# Designing a minibinder against bacterial ribosomal protein bS16

Target, the small ribosomal subunit protein bS16: MAVSIRLRREGAKNRPYYKVVVADSRSPRDGKFIEIIGTYDPKKPGHNSTLKLDRAEYWISKGAQPSETVRSLIKKNKKQAAIAPAKAASKPTVSPAPAEITPASPQPAVAETAAGGPPQT

Starting binder, 84 residues: NEEEEELIEFVDNLRIFIELLYEEAEEVRGFDSRIASMIEAELRYLRRQVRRYRNDKEALEEIYRRLNRLHDFIVEFLEAAEAQ

This is the structural model for those sequences.
């Protein structure tokens, strides 16, 4: 089974952002995915992406093929992680598996009613 | 210095945004290769401008606004094309 790490476009036409997903390469871009490992909002200034680097490295070690953009995001987030973990200590972050869907780190999601996605995070 | 590091991050963000838009242009090419080529020509121009004006915050902000407009066009095109 060929696995890719790629960007999946999310939201309505007024909310262009992306999730970094691991998916079967045969699946359509908007189809099923195996795991969400990050976010990317190219329209947000400053730091505009997040990545679960341990998950990305795991899938790459199993042969997943990241897209060019995802490779660049991984590189950028490794640089940020080197800066940020100096504060947080170098422990395994969060439980190794975000086993349930509940967003362990994000704010409680407010149901999307048209306000666009949460402005931060 | 701090301003220089902020510009370096901004330039890096713009480069990644351009990479994303090249990938979206390949999706556009599946529907209309002429439109994809027009998008890629603009991306090539904007990439040169990012390089040329990497120390000019106002120029980089204008490039960012142009990338935002191009992104909106691409999303609208793909949503319309896929709805056929």
């Amino acid at each position: 089974m060929a696995v890719s790490i790629r960007l999946r476009r999310e939201g309505a036409k007024n909310r262009p952002y992306y999730k970094v997903v691991v998916a079967d390469s045969r699946s359509p871009r908007d189809g099923k995915f195996i795991e969400i490992i990050g976010t990317y909002d190219p329209k947000k200034p400053g730091h505009n992406s997040t990545l679960k680097l341990d998950r990305a490295e795991y899938w790459i070690s199993k042969g997943a093929q990241p897209s060019e953009t995802v490779r660049s995001l991984i590189k950028k987030n490794k640089k940020q992680a080197a800066i940020a973990p100096a504060k947080a200590a170098s422990k395994p972050t969060v439980s190794p598996a975000p086993a349930e869907i509940t967003p362990a780190s994000p704010q409680p999601a407010v149901a999307e009613t048209a306000a666009g996605g949460p402005p931060q995070t | 210095n701090e301003e220089e590091e902020e510009l370096i991050e901004f330039v890096d963000n713009l480069r990644i945004f351009i990479e994303l838009l090249y990938e979206e242009a390949e999706e556009v090419r599946g529907f209309d290769s002429r439109i994809a080529s027009m998008i890629e020509a603009e991306l090539r121009y904007l990439r040169r401008q990012v390089r040329r004006y990497r120390n000019d915050k106002e120029a980089l902000e204008e490039i960012y606004r142009r990338l935002n407009r191009l992104h909106d066009f691409i999303v609208e095109f793909l949503e319309a094309a896929e709805a056929q």

The binder met the target with its first and third helices. The site included a target helix bearing T69, S72, L73 and K76, strands carrying R9, Y18 and Y40, and a loop running from P42 through K43 to G46. All structures and binding effects described here were computed, and none was measured. Each trial altered the parent sequence, meaning the best design up to that point.

Trial 1. In terms of binding the target, Y64F made the binder superior to the parent sequence, as predicted by the modelling. In helix 3, the tyrosine had hydrogen-bonded to the backbone of target K43 and K44, while phenylalanine kept only the packing against K43. The ring apparently sufficed, perhaps because the hydroxyl's bonds did not repay the cost of shedding water. Y64F was carried forward.

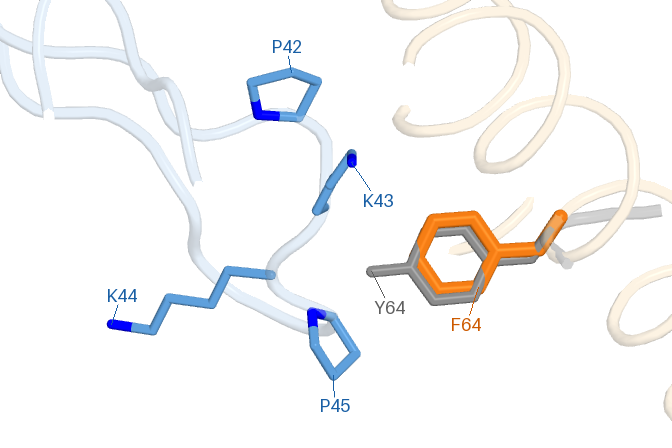
Y64F beside target P42, K43, K44 and P45, with the old side chain gray, the new one orange and target residues blue. The close-ups each come from a single predicted structure, whose polar contacts are dashed; the description keeps to bonds found in a majority of the models.

Trial 2. With E19H, E23H, L78N and E79Q, the predicted grip on the target loosened sharply. In helix 1, H19 traded a hydrogen bond to target S72 for contacts with target E68 and T69, and H23 lost the glutamate's hydrogen bonds to target S67 and T69. Binder positions 78 and 79 had hardly touched the target, so the helix 1 changes were the likelier cause.

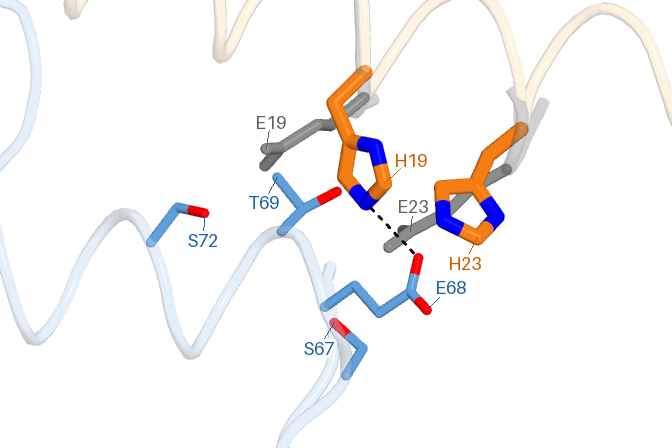
E19H and E23H with target S67, E68, T69 and S72.

Trial 3. For the E24L variant, expected binding was on par with the parent sequence's. Leucine gave up a salt bridge to target R9 and a hydrogen bond to target Y18, merely grazing that ring. Binder V75 now packed against R9, which may have compensated. The parent sequence was kept.

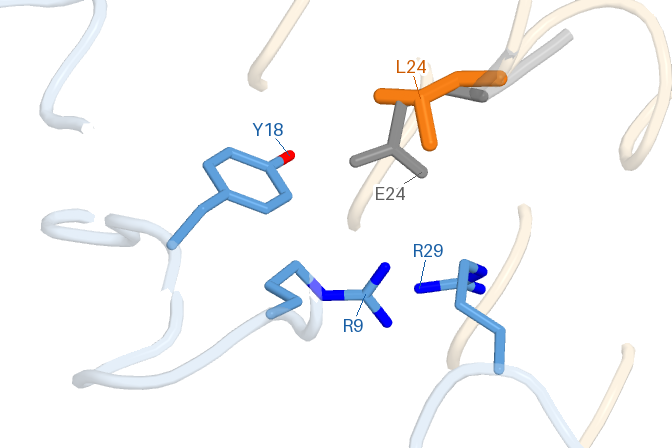
E24L with target R9, Y18 and R29.

Trial 4. The variant combining N13T, E23T, E27W and D72E showed much poorer predicted binding. T13 exchanged hydrogen bonds to target G46 and K76 for one to the backbone of target P45. T23 was probably too short to maintain the bonds to target S67 and T69, and E72 lost the salt bridge to target K43. W27 did pack against target R29, but individual effects could not be separated.

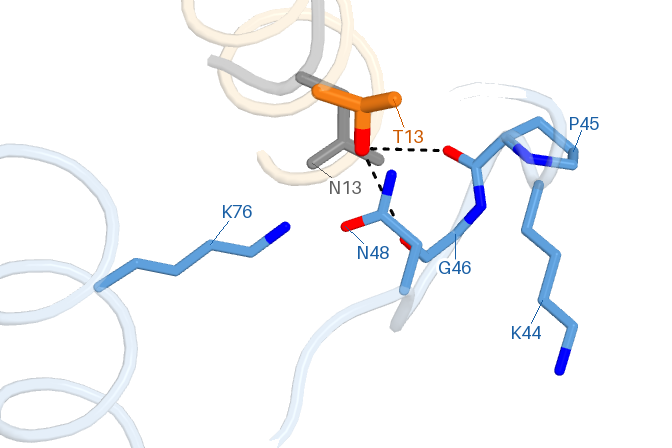
N13T with target K44, P45, G46, N48 and K76.

Trial 5. With N13L, E23H, E24L and F64D, the modelled interaction lost a great deal of strength against the parent sequence. L13 lay against target G46 and K76 but could not hydrogen-bond through its side chain, while H23 and D64 made no lasting contact. Since E24L alone had been tolerated, the lost polar bonds at 13 and 23 and the missing ring at 64 were stronger suspects.

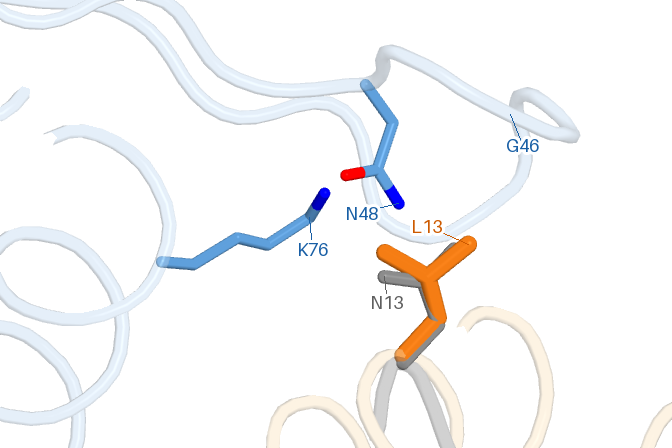
N13L with target G46, N48 and K76, the old binder overlaid on the new pose.

Trial 6. The predicted effect of I16N, E19L, L20F and F64L on binding was a reduction. N16 replaced packing against target Y40, S72 and L73 with a hydrogen bond to S72, the partner that L19 lost. F20 reached target L7 but left P42, and L64 no longer rested on target K43. Putting a polar residue against the greasy patch at Y40 and L73 plausibly contributed.

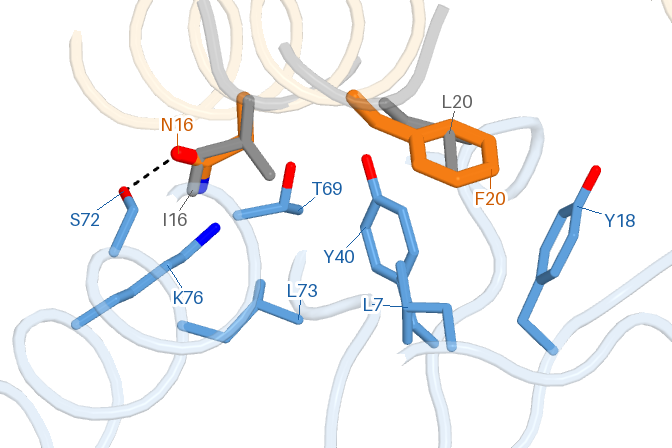
L20F and I16N with target L7, Y18, Y40, T69, S72, L73 and K76.

Trial 7. Together, E19Q, L20P, E27T and V75N presumably made the binder far inferior to the parent sequence in predicted binding. Q19 kept the hydrogen bond to target S72, and binder positions 27 and 75 remained marginal. P20 touched target L7 and T69 but abandoned Y18, Y40 and P42. Proline also disrupts a helix's backbone hydrogen bonding, making it the likeliest cause, though it was not tested alone.

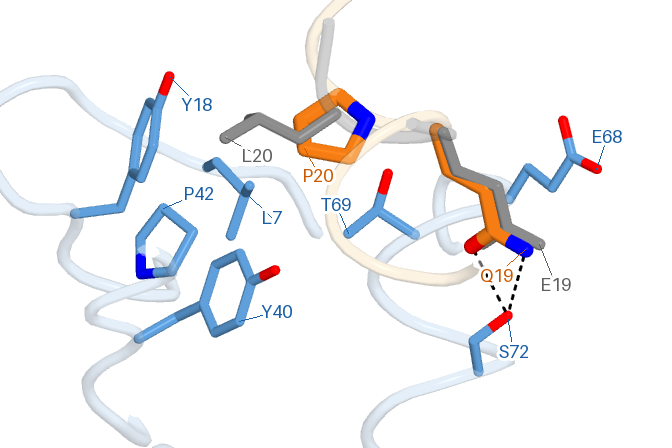
L20P and E19Q with target L7, Y18, Y40, P42, E68, T69 and S72.

Trial 8. The computed grip of the N13D variant neither tightened nor loosened. Aspartate preserved the hydrogen bond to the backbone of target G46 and turned the one to target K76 into a salt bridge. Matching asparagine's shape seemed to be enough, with no evident reward for the charge. The change was not kept.

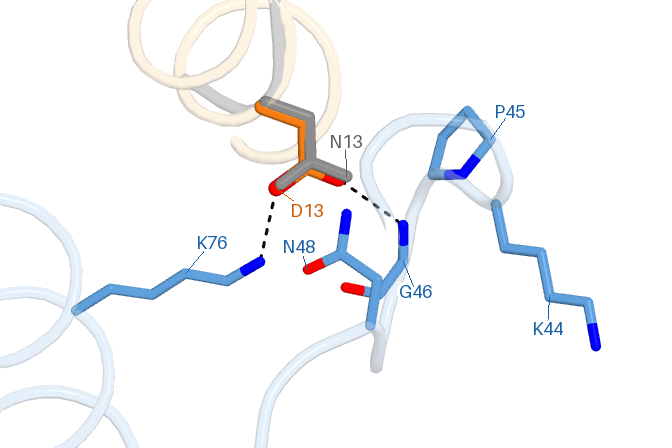
N13D with target K44, P45, G46, N48 and K76.

Trial 9. With E79R, binding was expected to match that of the parent sequence, which stayed in place. The glutamate in helix 3 had only brushed target K13, and arginine hydrogen-bonded to the backbone of target A12. An exposed bond at the rim probably competed with water and added little.

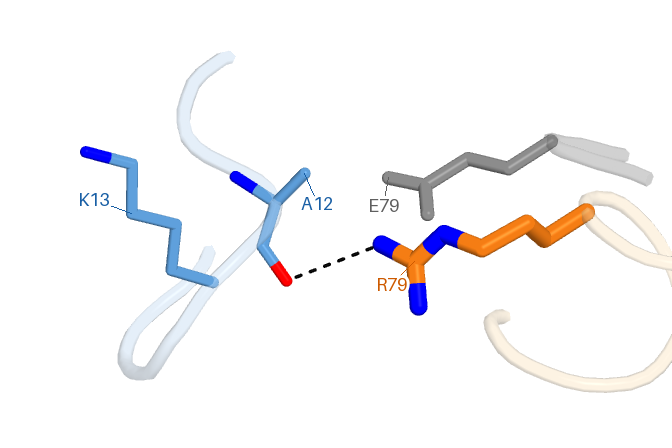
E79R with target A12 and K13.

Trial 10. The F17Y variant showed essentially unchanged binding in the prediction. Both rings packed from helix 1 against target P42, as aromatic side chains often do with proline, and the added hydroxyl found no target partner. The parent sequence was retained.

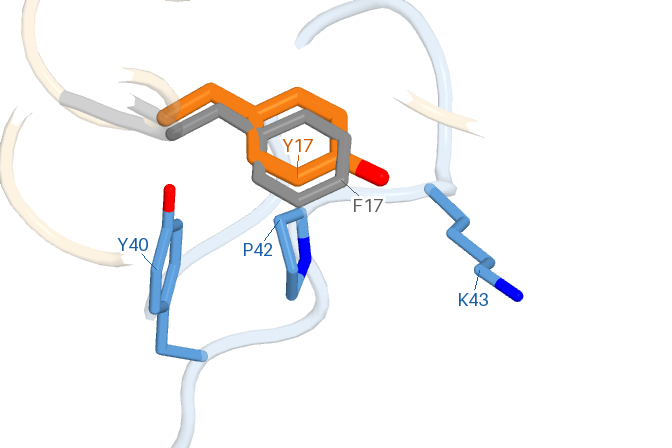
F17Y with target Y40, P42 and K43.

Trial 11. The modelled interaction of the L20M variant kept the strength of the parent sequence. Methionine preserved packing against target Y18, Y40 and P42 and extended to target L7 and T69. The wider reach brought no clear gain, possibly because a flexible side chain costs more to hold still. Leucine stayed.

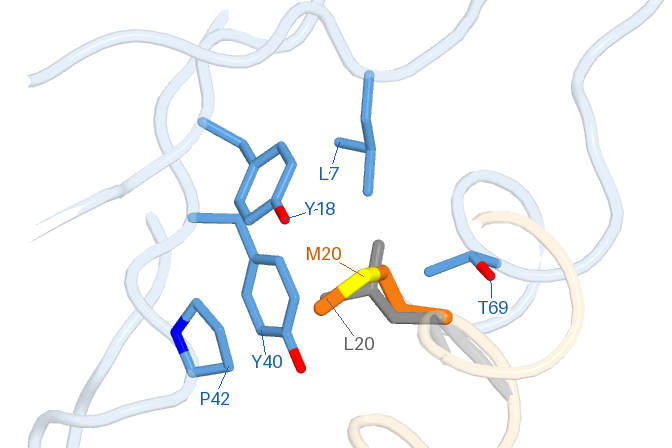
L20M with target L7, Y18, Y40, P42 and T69, the old binder overlaid on the new pose.

Trial 12. Judged against the parent sequence, E9N, F17W, E19K and H71W reduced predicted binding. N9 gained hydrogen bonds to target G46 and K76, W17 still lay against target P42, and K19 still bonded to target S72. W71 kept its bond to target Y18 and spread onto P16 and P42, while binder L20 lost touch with P42. The tryptophans may have crowded that spot, but the contacts did not clearly explain the decline.

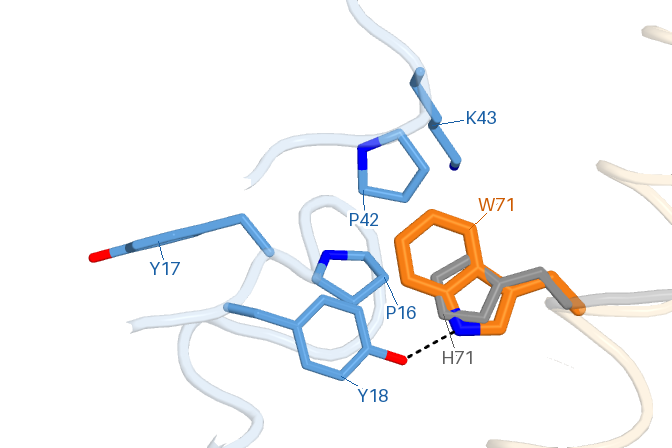
H71W with target P16, Y17, Y18, P42 and K43.

Trial 13. E23F was predicted to leave the binder inferior to the parent sequence. Glutamate had hydrogen-bonded to target S67 and to both the side chain and backbone of target T69, whereas phenylalanine packed against target R29 instead. This single change suggested that the start of the target helix favored a hydrogen-bond acceptor with glutamate's reach, consistent with the earlier histidine and threonine variants.

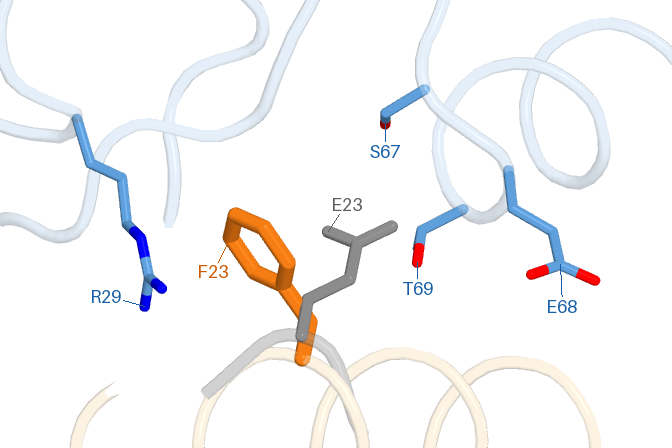
E23F with target R29, S67, E68 and T69.

Trial 14. With E9D, the predicted grip held about steady. Glutamate had only skimmed target G46, H47 and K76, while aspartate formed a salt bridge with K76. As in trial 8, a new charge pair with this lysine brought no clear benefit, perhaps because water screened it. The change was set aside.

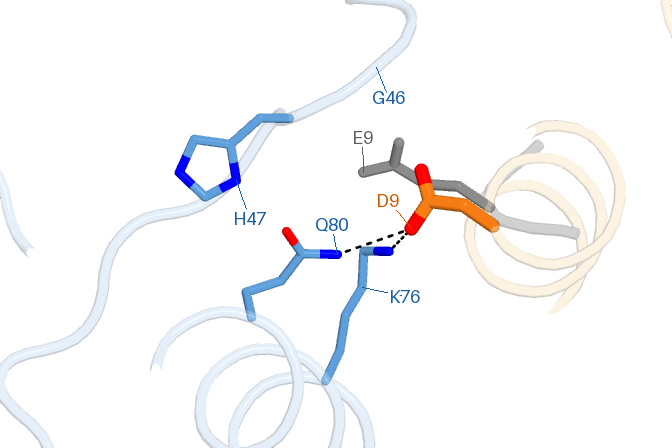
E9D with target G46, H47, K76 and Q80.

Trial 15. For the variant with I16M, H71F, D72Y and V75Q, expected binding was much weaker than the parent sequence's. M16 retained isoleucine's packing partners and added target K76. In helix 3, F71 lost the hydrogen bond to target Y18, and Y72 replaced the salt bridge to target K43 with a hydrogen bond and packing. Q75 bonded to target R9, which lost its salt bridge with binder E24. The helix 3 losses offered a plausible but untested explanation.

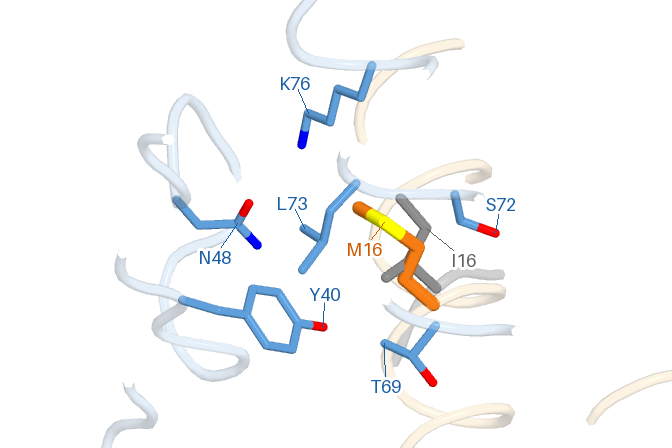
I16M with target Y40, N48, T69, S72, L73 and K76.

Trial 16. The variant carrying F10M, D12E, F17Y and E79R showed better predicted binding. The longer E12 packed against target K76, where aspartate had made no stable contact, and Y17 stayed on target P42. Neither M10 nor R79 engaged the target steadily. F17Y and E79R had each been neutral alone, so D12E was an attractive explanation, but F10M or the combination could also have been responsible. All four changes were carried forward.

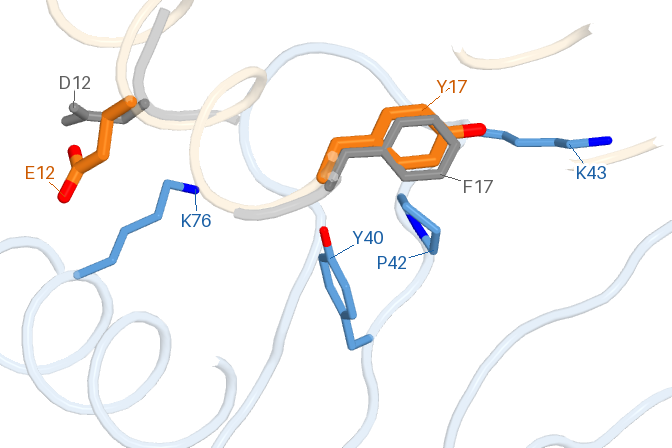
F17Y and D12E with target Y40, P42, K43 and K76.

The best design therefore combined F10M, D12E, F17Y, Y64F and E79R. Its interface was modelled with confidence, and its predicted binding was far better than the starting binder's.

Final sequence: NEEEEELIEMVENLRIYIELLYEEAEEVRGFDSRIASMIEAELRYLRRQVRRYRNDKEALEEIFRRLNRLHDFIVEFLRAAEAQ

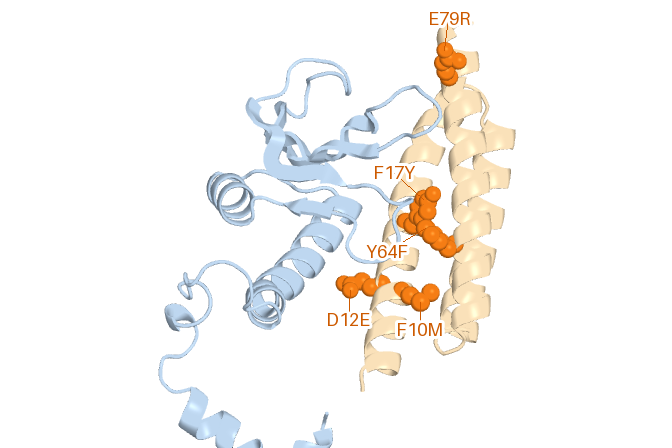
The final complex, with the target pale blue, the binder pale orange and side chains that differ from the start as orange spheres.

For this target, the predictions favored a hydrophobic face on helix 1: isoleucine at binder position 16 against target Y40 and L73, leucine or methionine at 20 against target Y18, Y40 and P42, and phenylalanine or tyrosine at 17 on P42. Around it, they favored glutamate at 23 for target T69 and asparagine or aspartate at 13 for target G46 and K76. Glutamate at 12, beside K76, belonged to an improved combination. In helix 3, phenylalanine at 64 was preferred to tyrosine against target K43. Binder H71, bonded to target Y18, and binder D72, paired with K43, looked worth keeping, although neither was changed alone.

The predictions argued most directly against replacing binder E23 with an aromatic ring. On evidence from combined changes only, they also disfavored proline at 20, a polar residue at 16 and removal of the ring at 64. New salt bridges or hydrogen bonds at binder positions 9, 13 and 79 gave no clear predicted gain by themselves.